Q: A phenylalanine on the target's helix sits where a helix and a strand of a 63-residue minibinder meet. The target is a Bacteroidales peptidase S24/S26A/S26B/S26C domain-containing protein.

Target sequence: MNTIQLPNDILLSKVEAFLNEGKEVVIRARGNSMLPYIRDGKDSVVLKKCDEVSVGDIVLVSLPGRYVMHRIISSDGDSLVMMGDGNIRGTESFWRKDVIGKVIWIVREDGRHIKPGKGRLWRKLLPVRRYLLGIYRRINR

Starting binder: GERERERERFRERTRRNLREFDRRVAEARRRVEQGEEGKIPLEGDDDDGNPLMELQIILRPRR

Predicted complex (target, then binder):
């Protein structure tokens, strides 16, 4: 079965459409913004459209000109903030309506399905995160 | 110019690939009607055609 190649923006619009149909979509993770929970090029995530999202959930969000997959770190009604687990600074503000899917599973290379969790401890460790990520990268070179 | 010709080739390839995507969606939906999974492997490219993202859309029978 040959893989179909599409521009990323078109691809993600198709993903959004299938999620709105209630289908699951599996995406191979790219980038380091969700370390240590989701590893670049090694892990996949299972996305599903969900009616409710809360602090700690990992979500795929439609922002102007891009799609971002990060963890929700705070909420105030319909106004949400997310941050990549592998980021030290920088957050994204968005609305509940901008969420197109929630990560319900992390899939490891061997096929194991792991719940993504809420990241409670990791979020609290932000002040030392640079150090912890540095240790992680040295061990996992 | 060369840039315009390359953009047109990209658009033509994209149109062809969208038709193939639609065909595979129809096939996947027929498999689901038969109680099977339908899987559609996809790859996302940047403006220069370099791969940026791999994904698989999974259609499953209703419970």
């Amino acid at each position: 079965m040959n893989t179909i190649q599409l521009p990323n923006d078109i691809l993600l619009s198709k993903v959004e459409a299938f999620l709105n149909e209630g289908k699951e979509v599996v995406i191979r993770a790219r980038g380091n913004s969700m370390l240590p929970y989701i590893r670049d090029g090694k892990d996949s995530v299972v996305l599903k459209k969900c009616d409710e999202v809360s602090v700690g959930d990992i979500v795929l969000v439609s922002l102007p000109g891009r799609y971002v997959m990060h963890r929700i770190i705070s909420s105030d009604g319909d106004s949400l903030v997310m941050m990549g687990d592998g980021n030290i600074r920088g957050t994204e503000s968005f609305w509940r309506k901008d969420v197109i899917g929630k990560v319900i599973w992390i899939v490891r290379e061997d096929g194991r399905h792991i719940k993504p969790g809420k990241g409670r401890l990791w979020r609290k460790l932000l002040p030392v995160r640079r150090y912890l990520l540095g240790i992680y990268r040295r061990i996992n070179r | 110019g060369e840039r315009e010709r390359e953009r047109e080739r990209f658009r033509e390839r994209t149109r062809r690939n969208l038709r193939e995507f639609d065909r595979r969606v129809a096939e996947a939906r027929r498999r689901v009607e038969q109680g099977e999974e339908g899987k559609i492997p996809l790859e996302g490219d940047d403006d220069d055609g370099n791969p940026l993202m791999e994904l698989q859309i999974i259609l499953r029978p209703r419970r």

How are the variants judged?

A: Every interface is a computer model, and every effect on binding is predicted from it rather than measured. Each trial mutates the running best binder and is compared with it.

Q: Binder L42, on the first strand, rests against target I4 and L11. With L42F, is binding tightened or loosened?

A: Loosened, by the look of the prediction. The ring keeps both partners, but binder D45 stops packing against target Q5. The added bulk may nudge the strand out of place, and the start remains the running best.

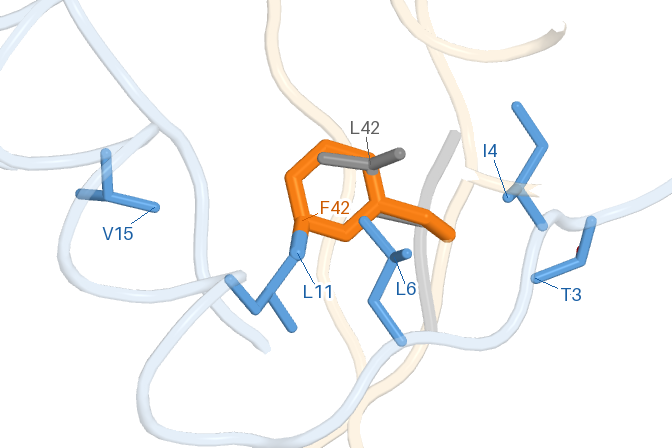
L42F is shown with the old side chain gray, the new one orange, and target residues including I4 and L11 blue. Throughout, dashed lines are the polar contacts of just the one model drawn; the text goes by what most predictions agree on, which may be fewer bonds.

Q: On the second strand, binder L52 touches target N8, and binder Q56 pairs with the backbone of target V26. Is L52W with Q56E a gain or a loss?

A: Seemingly a wash in the model, so neither is kept. Tryptophan still meets N8, while glutamate loses the backbone hydrogen bond and binder E54 stops leaning on target R28. The contacts don't explain why those losses are tolerated.

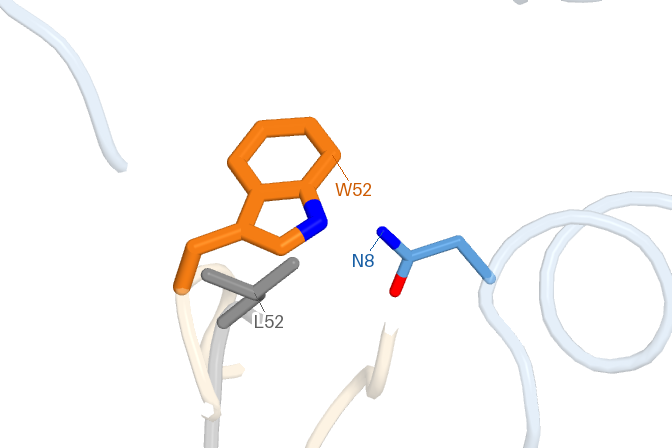
L52W is shown beside target N8.

Q: Binder R24, on the helix, touches target N2 and I4 and hydrogen-bonds to the N2 backbone. Binder G44, on the first strand, grazes target L6, N8 and L11. How do R24Y and G44A affect affinity?

A: Predicted affinity decreases, and both are dropped. Tyrosine lies against target M1 and I4 without the hydrogen bond, and alanine meets N8. Either the missing bond or crowding at the strand could be responsible.

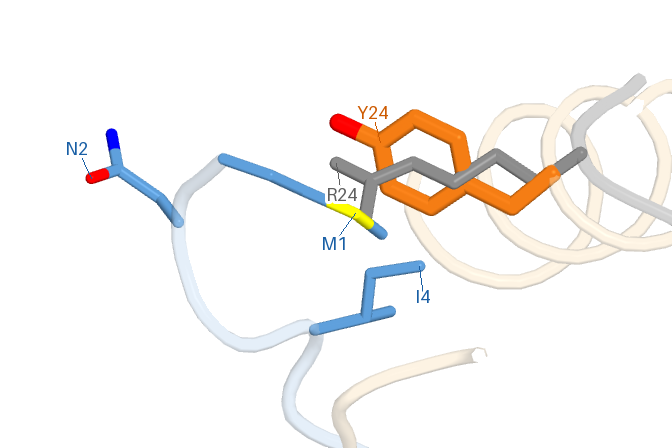
R24Y appears with target M1, N2 and I4.

Q: What's G44Q alone likely to do at that lightly engaged glycine?

A: Likely nothing to predicted binding, so glycine stays. Glutamine touches and hydrogen-bonds to target N8, but binder D45 loses its backbone bonds to N8, and binder L52 loses contact too. The gains and losses may cancel.

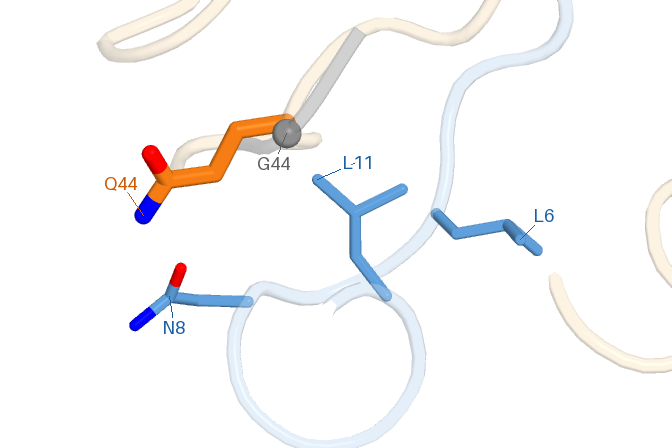
G44Q is drawn with target L6, N8 and L11.

Q: Binder D45, on the first strand, touches target Q5 and bonds through its backbone to target L6 and N8. Binder L52 also meets N8. How does D45I with L52F compare with the running best?

A: It is predicted to bind more tightly and becomes the running best. Isoleucine keeps those contacts and adds packing against L6, while phenylalanine stays on N8. Binder P41 gains target T3, and binder M53 loses target I27. A beta-branched residue may steady the strand better than aspartate, though neither mutation can be credited separately.

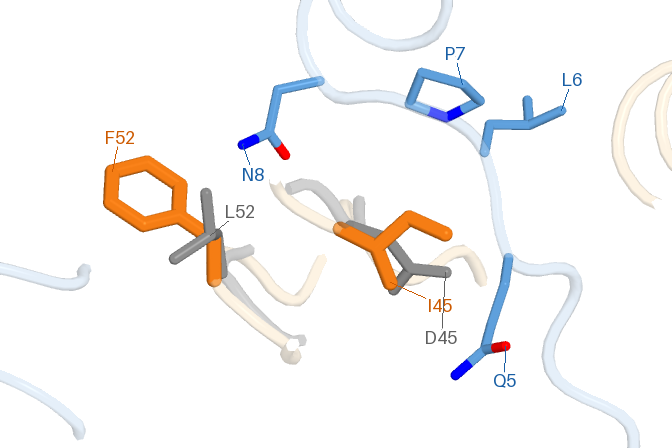
D45I and L52F are shown along target Q5, L6, P7 and N8.

Q: On the helix, binder F21 contacts target I4, L6, K14 and F18, and binder R29 forms a salt bridge with target E21. Does F21V with R29Y raise, lower or preserve binding?

A: It lowers predicted binding, so both are discarded. Valine reaches only I4. Tyrosine hydrogen-bonds to target E21 and touches target K23, and binder D22 gains a salt bridge to K14. Losing the broad ring of F21 plausibly hurts, but so might losing the arginine's charge.

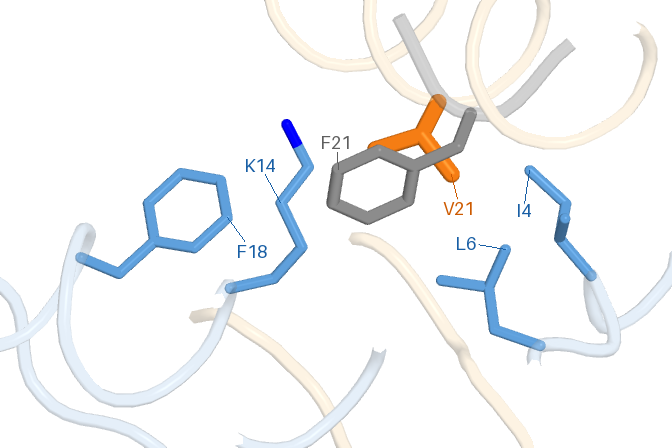
F21V is shown among target I4, L6, K14 and F18.

Q: Binder N17, on the helix, touches target I4 and hydrogen-bonds to the backbone of target Q5. Binder I58, on the second strand, rests on target V26. Do N17W and I58M tighten or loosen binding?

A: They loosen it in the model, and neither carries forward. Tryptophan spreads over target T3, I4 and Q5 without the hydrogen bond, while methionine trades V26 packing for a backbone bond to target E24. Binder P41 loses T3, and binder M53 regains target I27. Either mutation could carry the cost.

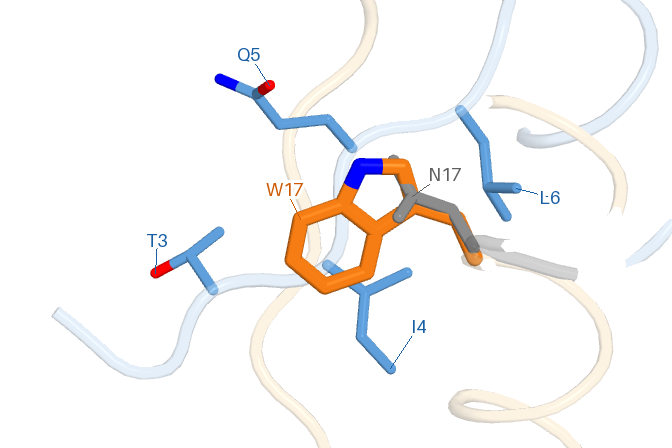
N17W appears with target T3, I4, Q5 and L6.

Q: Binder R24 touches target I4 and bonds to the backbone of target N2, while binder Q56 pairs with target V26. Is R24H with Q56H a gain or a loss?

A: A predicted loss, leaving the running best unchanged. H24 retains only I4, and H56 just brushes V26. The vanished hydrogen bonds may matter, though their effects cannot be separated here.

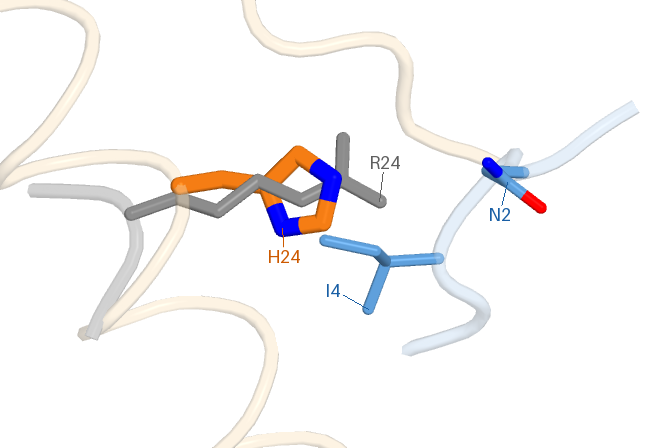
R24H is drawn beside target N2 and I4.

Q: What effect does I58F have on affinity, where the binder's isoleucine lies against target V26?

A: Computed affinity decreases, so isoleucine stays. Phenylalanine also touches V26, and the contacts offer no explanation. Isoleucine's preference for strands may be what counts.

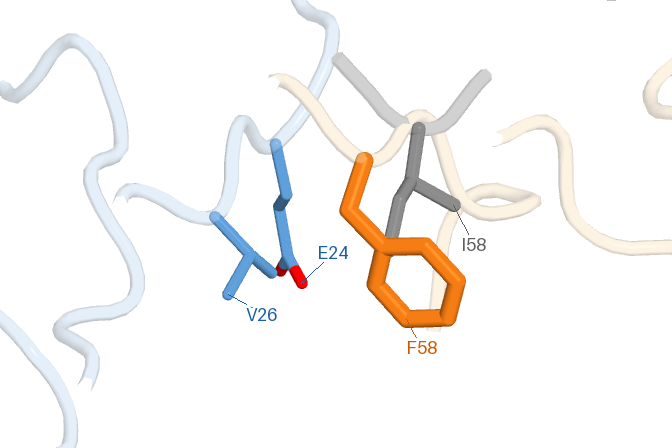
I58F is shown with target E24 and V26.

Q: Binder L59 ends the second strand, against target F18 and K23. What's L59F likely to do?

A: Likely nothing, according to the prediction, and it is not adopted. The ring meets the same partners, apparently doing much the same job as leucine in this design.

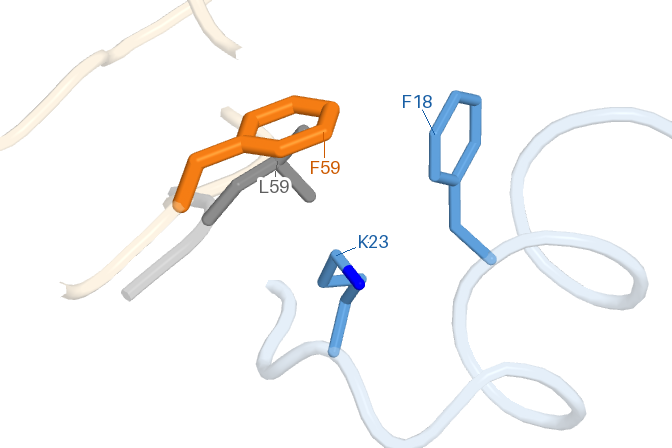
L59F appears beside target F18 and K23.

Q: Binder L55, midway along that strand, contacts target L11, V15 and I27. How does L55A bind compared with the running best?

A: More tightly, as modelled, making it the new running best. Alanine only skims target L11, V26 and I27, but binder M53 now reaches L11, and binder I58 gains a backbone bond to target E24. A smaller side chain probably lets the strand settle closer, outweighing the lost hydrophobic contact.

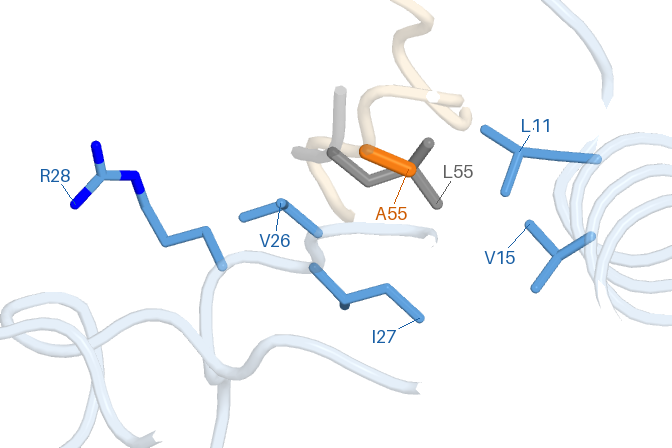
L55A is shown among target L11, V15, V26, I27 and R28.

Q: Binder R24 now touches target M1 and I4 and still bonds to target N2. Does R24S raise, lower or preserve binding?

A: It preserves predicted binding, and arginine stays. Serine hardly reaches I4, so the arginine's contacts seem dispensable. The earlier paired losses may therefore reflect the accompanying mutations, or a poor fit for rings here.

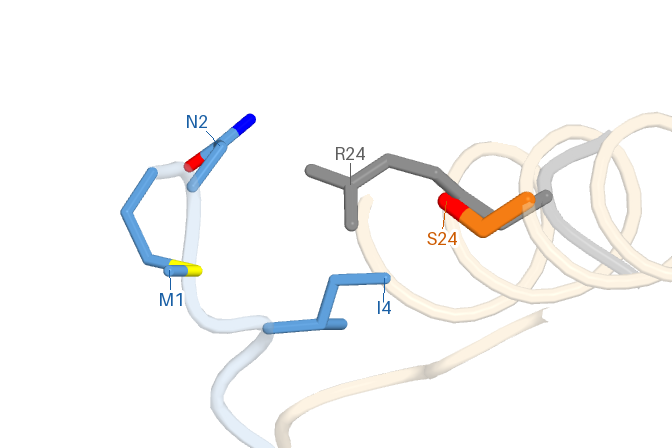
R24S is drawn with target M1, N2 and I4.

Q: Binder L42 still sits against target I4 and L11. With L42Y, is binding tightened or loosened?

A: Greatly loosened, the prediction says, so leucine remains. Tyrosine keeps both partners and binder A55 gains target I27, but binder F21 loses I4 and binder P41 loses target T3. As with phenylalanine, a ring seems to displace its neighbours, and a hydroxyl may suit this greasy spot poorly.

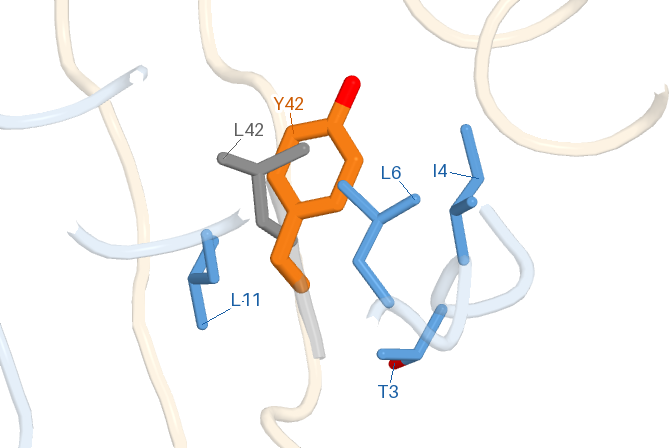
L42Y appears with target T3, I4, L6 and L11.

Q: Is G44L a gain or a loss, at the binder glycine that grazes target L6, N8 and L11?

A: A large predicted loss, and it is dropped. Leucine presses against N8 and L11. Although new contacts appear nearby, binder I45 loses a backbone hydrogen bond to N8, and binder P41 leaves target T3. A branched hydrophobic group may wedge the chains apart, whereas flexible glutamine can compensate by hydrogen bonding.

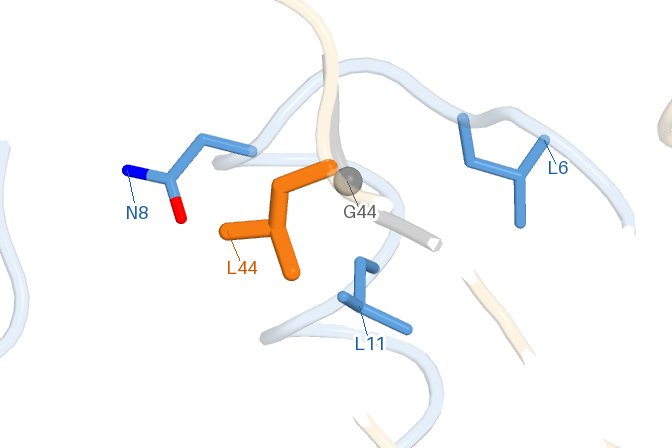
G44L is shown with target L6, N8 and L11.

Q: Binder R60, in a loop, forms a salt bridge with target E24. How does R60E affect affinity?

A: There is no discernible effect on computed affinity, so it is not kept. Glutamate finds no lasting partner, while binder E43 gains packing against target Q5. The bridge may be worth little because water competes for such charges.

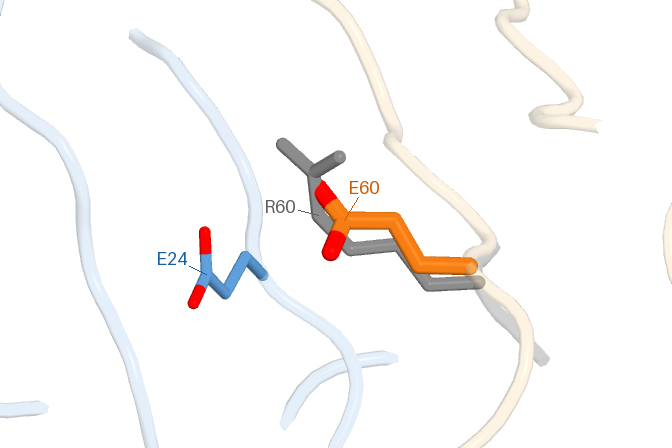
R60E is drawn beside target E24.

Q: Binder L59 still contacts target F18 and K23. What's L59F likely to do now that L55A is present?

A: Likely enhance binding, by the prediction, and it joins the running best. The partners are unchanged, so contacts alone don't explain it. Since L55A is the only sequence difference from the earlier neutral trial, a resettled strand may present the ring to F18 more favorably.

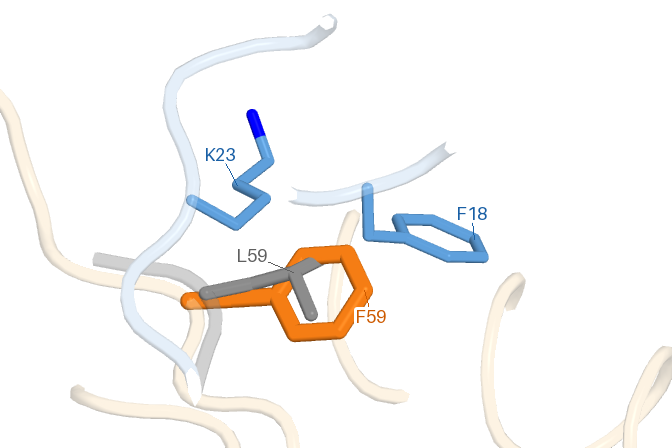
L59F is shown with target F18 and K23.

Q: Which design ranks best overall?

A: The one carrying D45I, L52F, L55A and L59F. It is predicted to bind far better than the start, with a confidently modelled interface.

Its sequence: GERERERERFRERTRRNLREFDRRVAEARRRVEQGEEGKIPLEGIDDDGNPFMEAQIIFRPRR

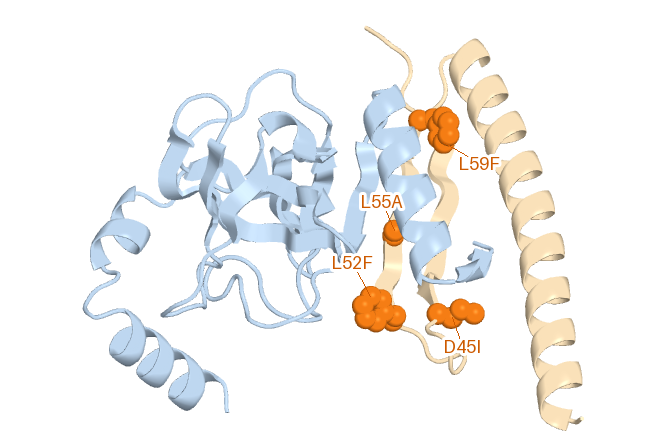
The final complex shows the target in pale blue and the binder in pale orange, with D45I, L52F, L55A and L59F as orange spheres.

Q: What does this target want from a binder?

A: The predictions favor two well-seated strands, one pairing with the backbone of target I4, L6 and N8, the other with target E24, V26 and R28. Hydrophobic side chains fill in around them, with binder F21, L42 and M53 covering target I4, L11 and F18.

On the binder, they favor leucine at 42, glycine at 44, a small residue at 55, isoleucine at 58 and, once 55 is alanine, phenylalanine at 59. I45 and F52 are favored as a pair. N17 and F21 look worth keeping, though that evidence comes from double mutations, while the arginines at 24 and 60 appear replaceable. The predictions argue against aromatic rings at 42 or 58 and leucine at 44, and suggest avoiding bulk that disturbs the pairing of backbones.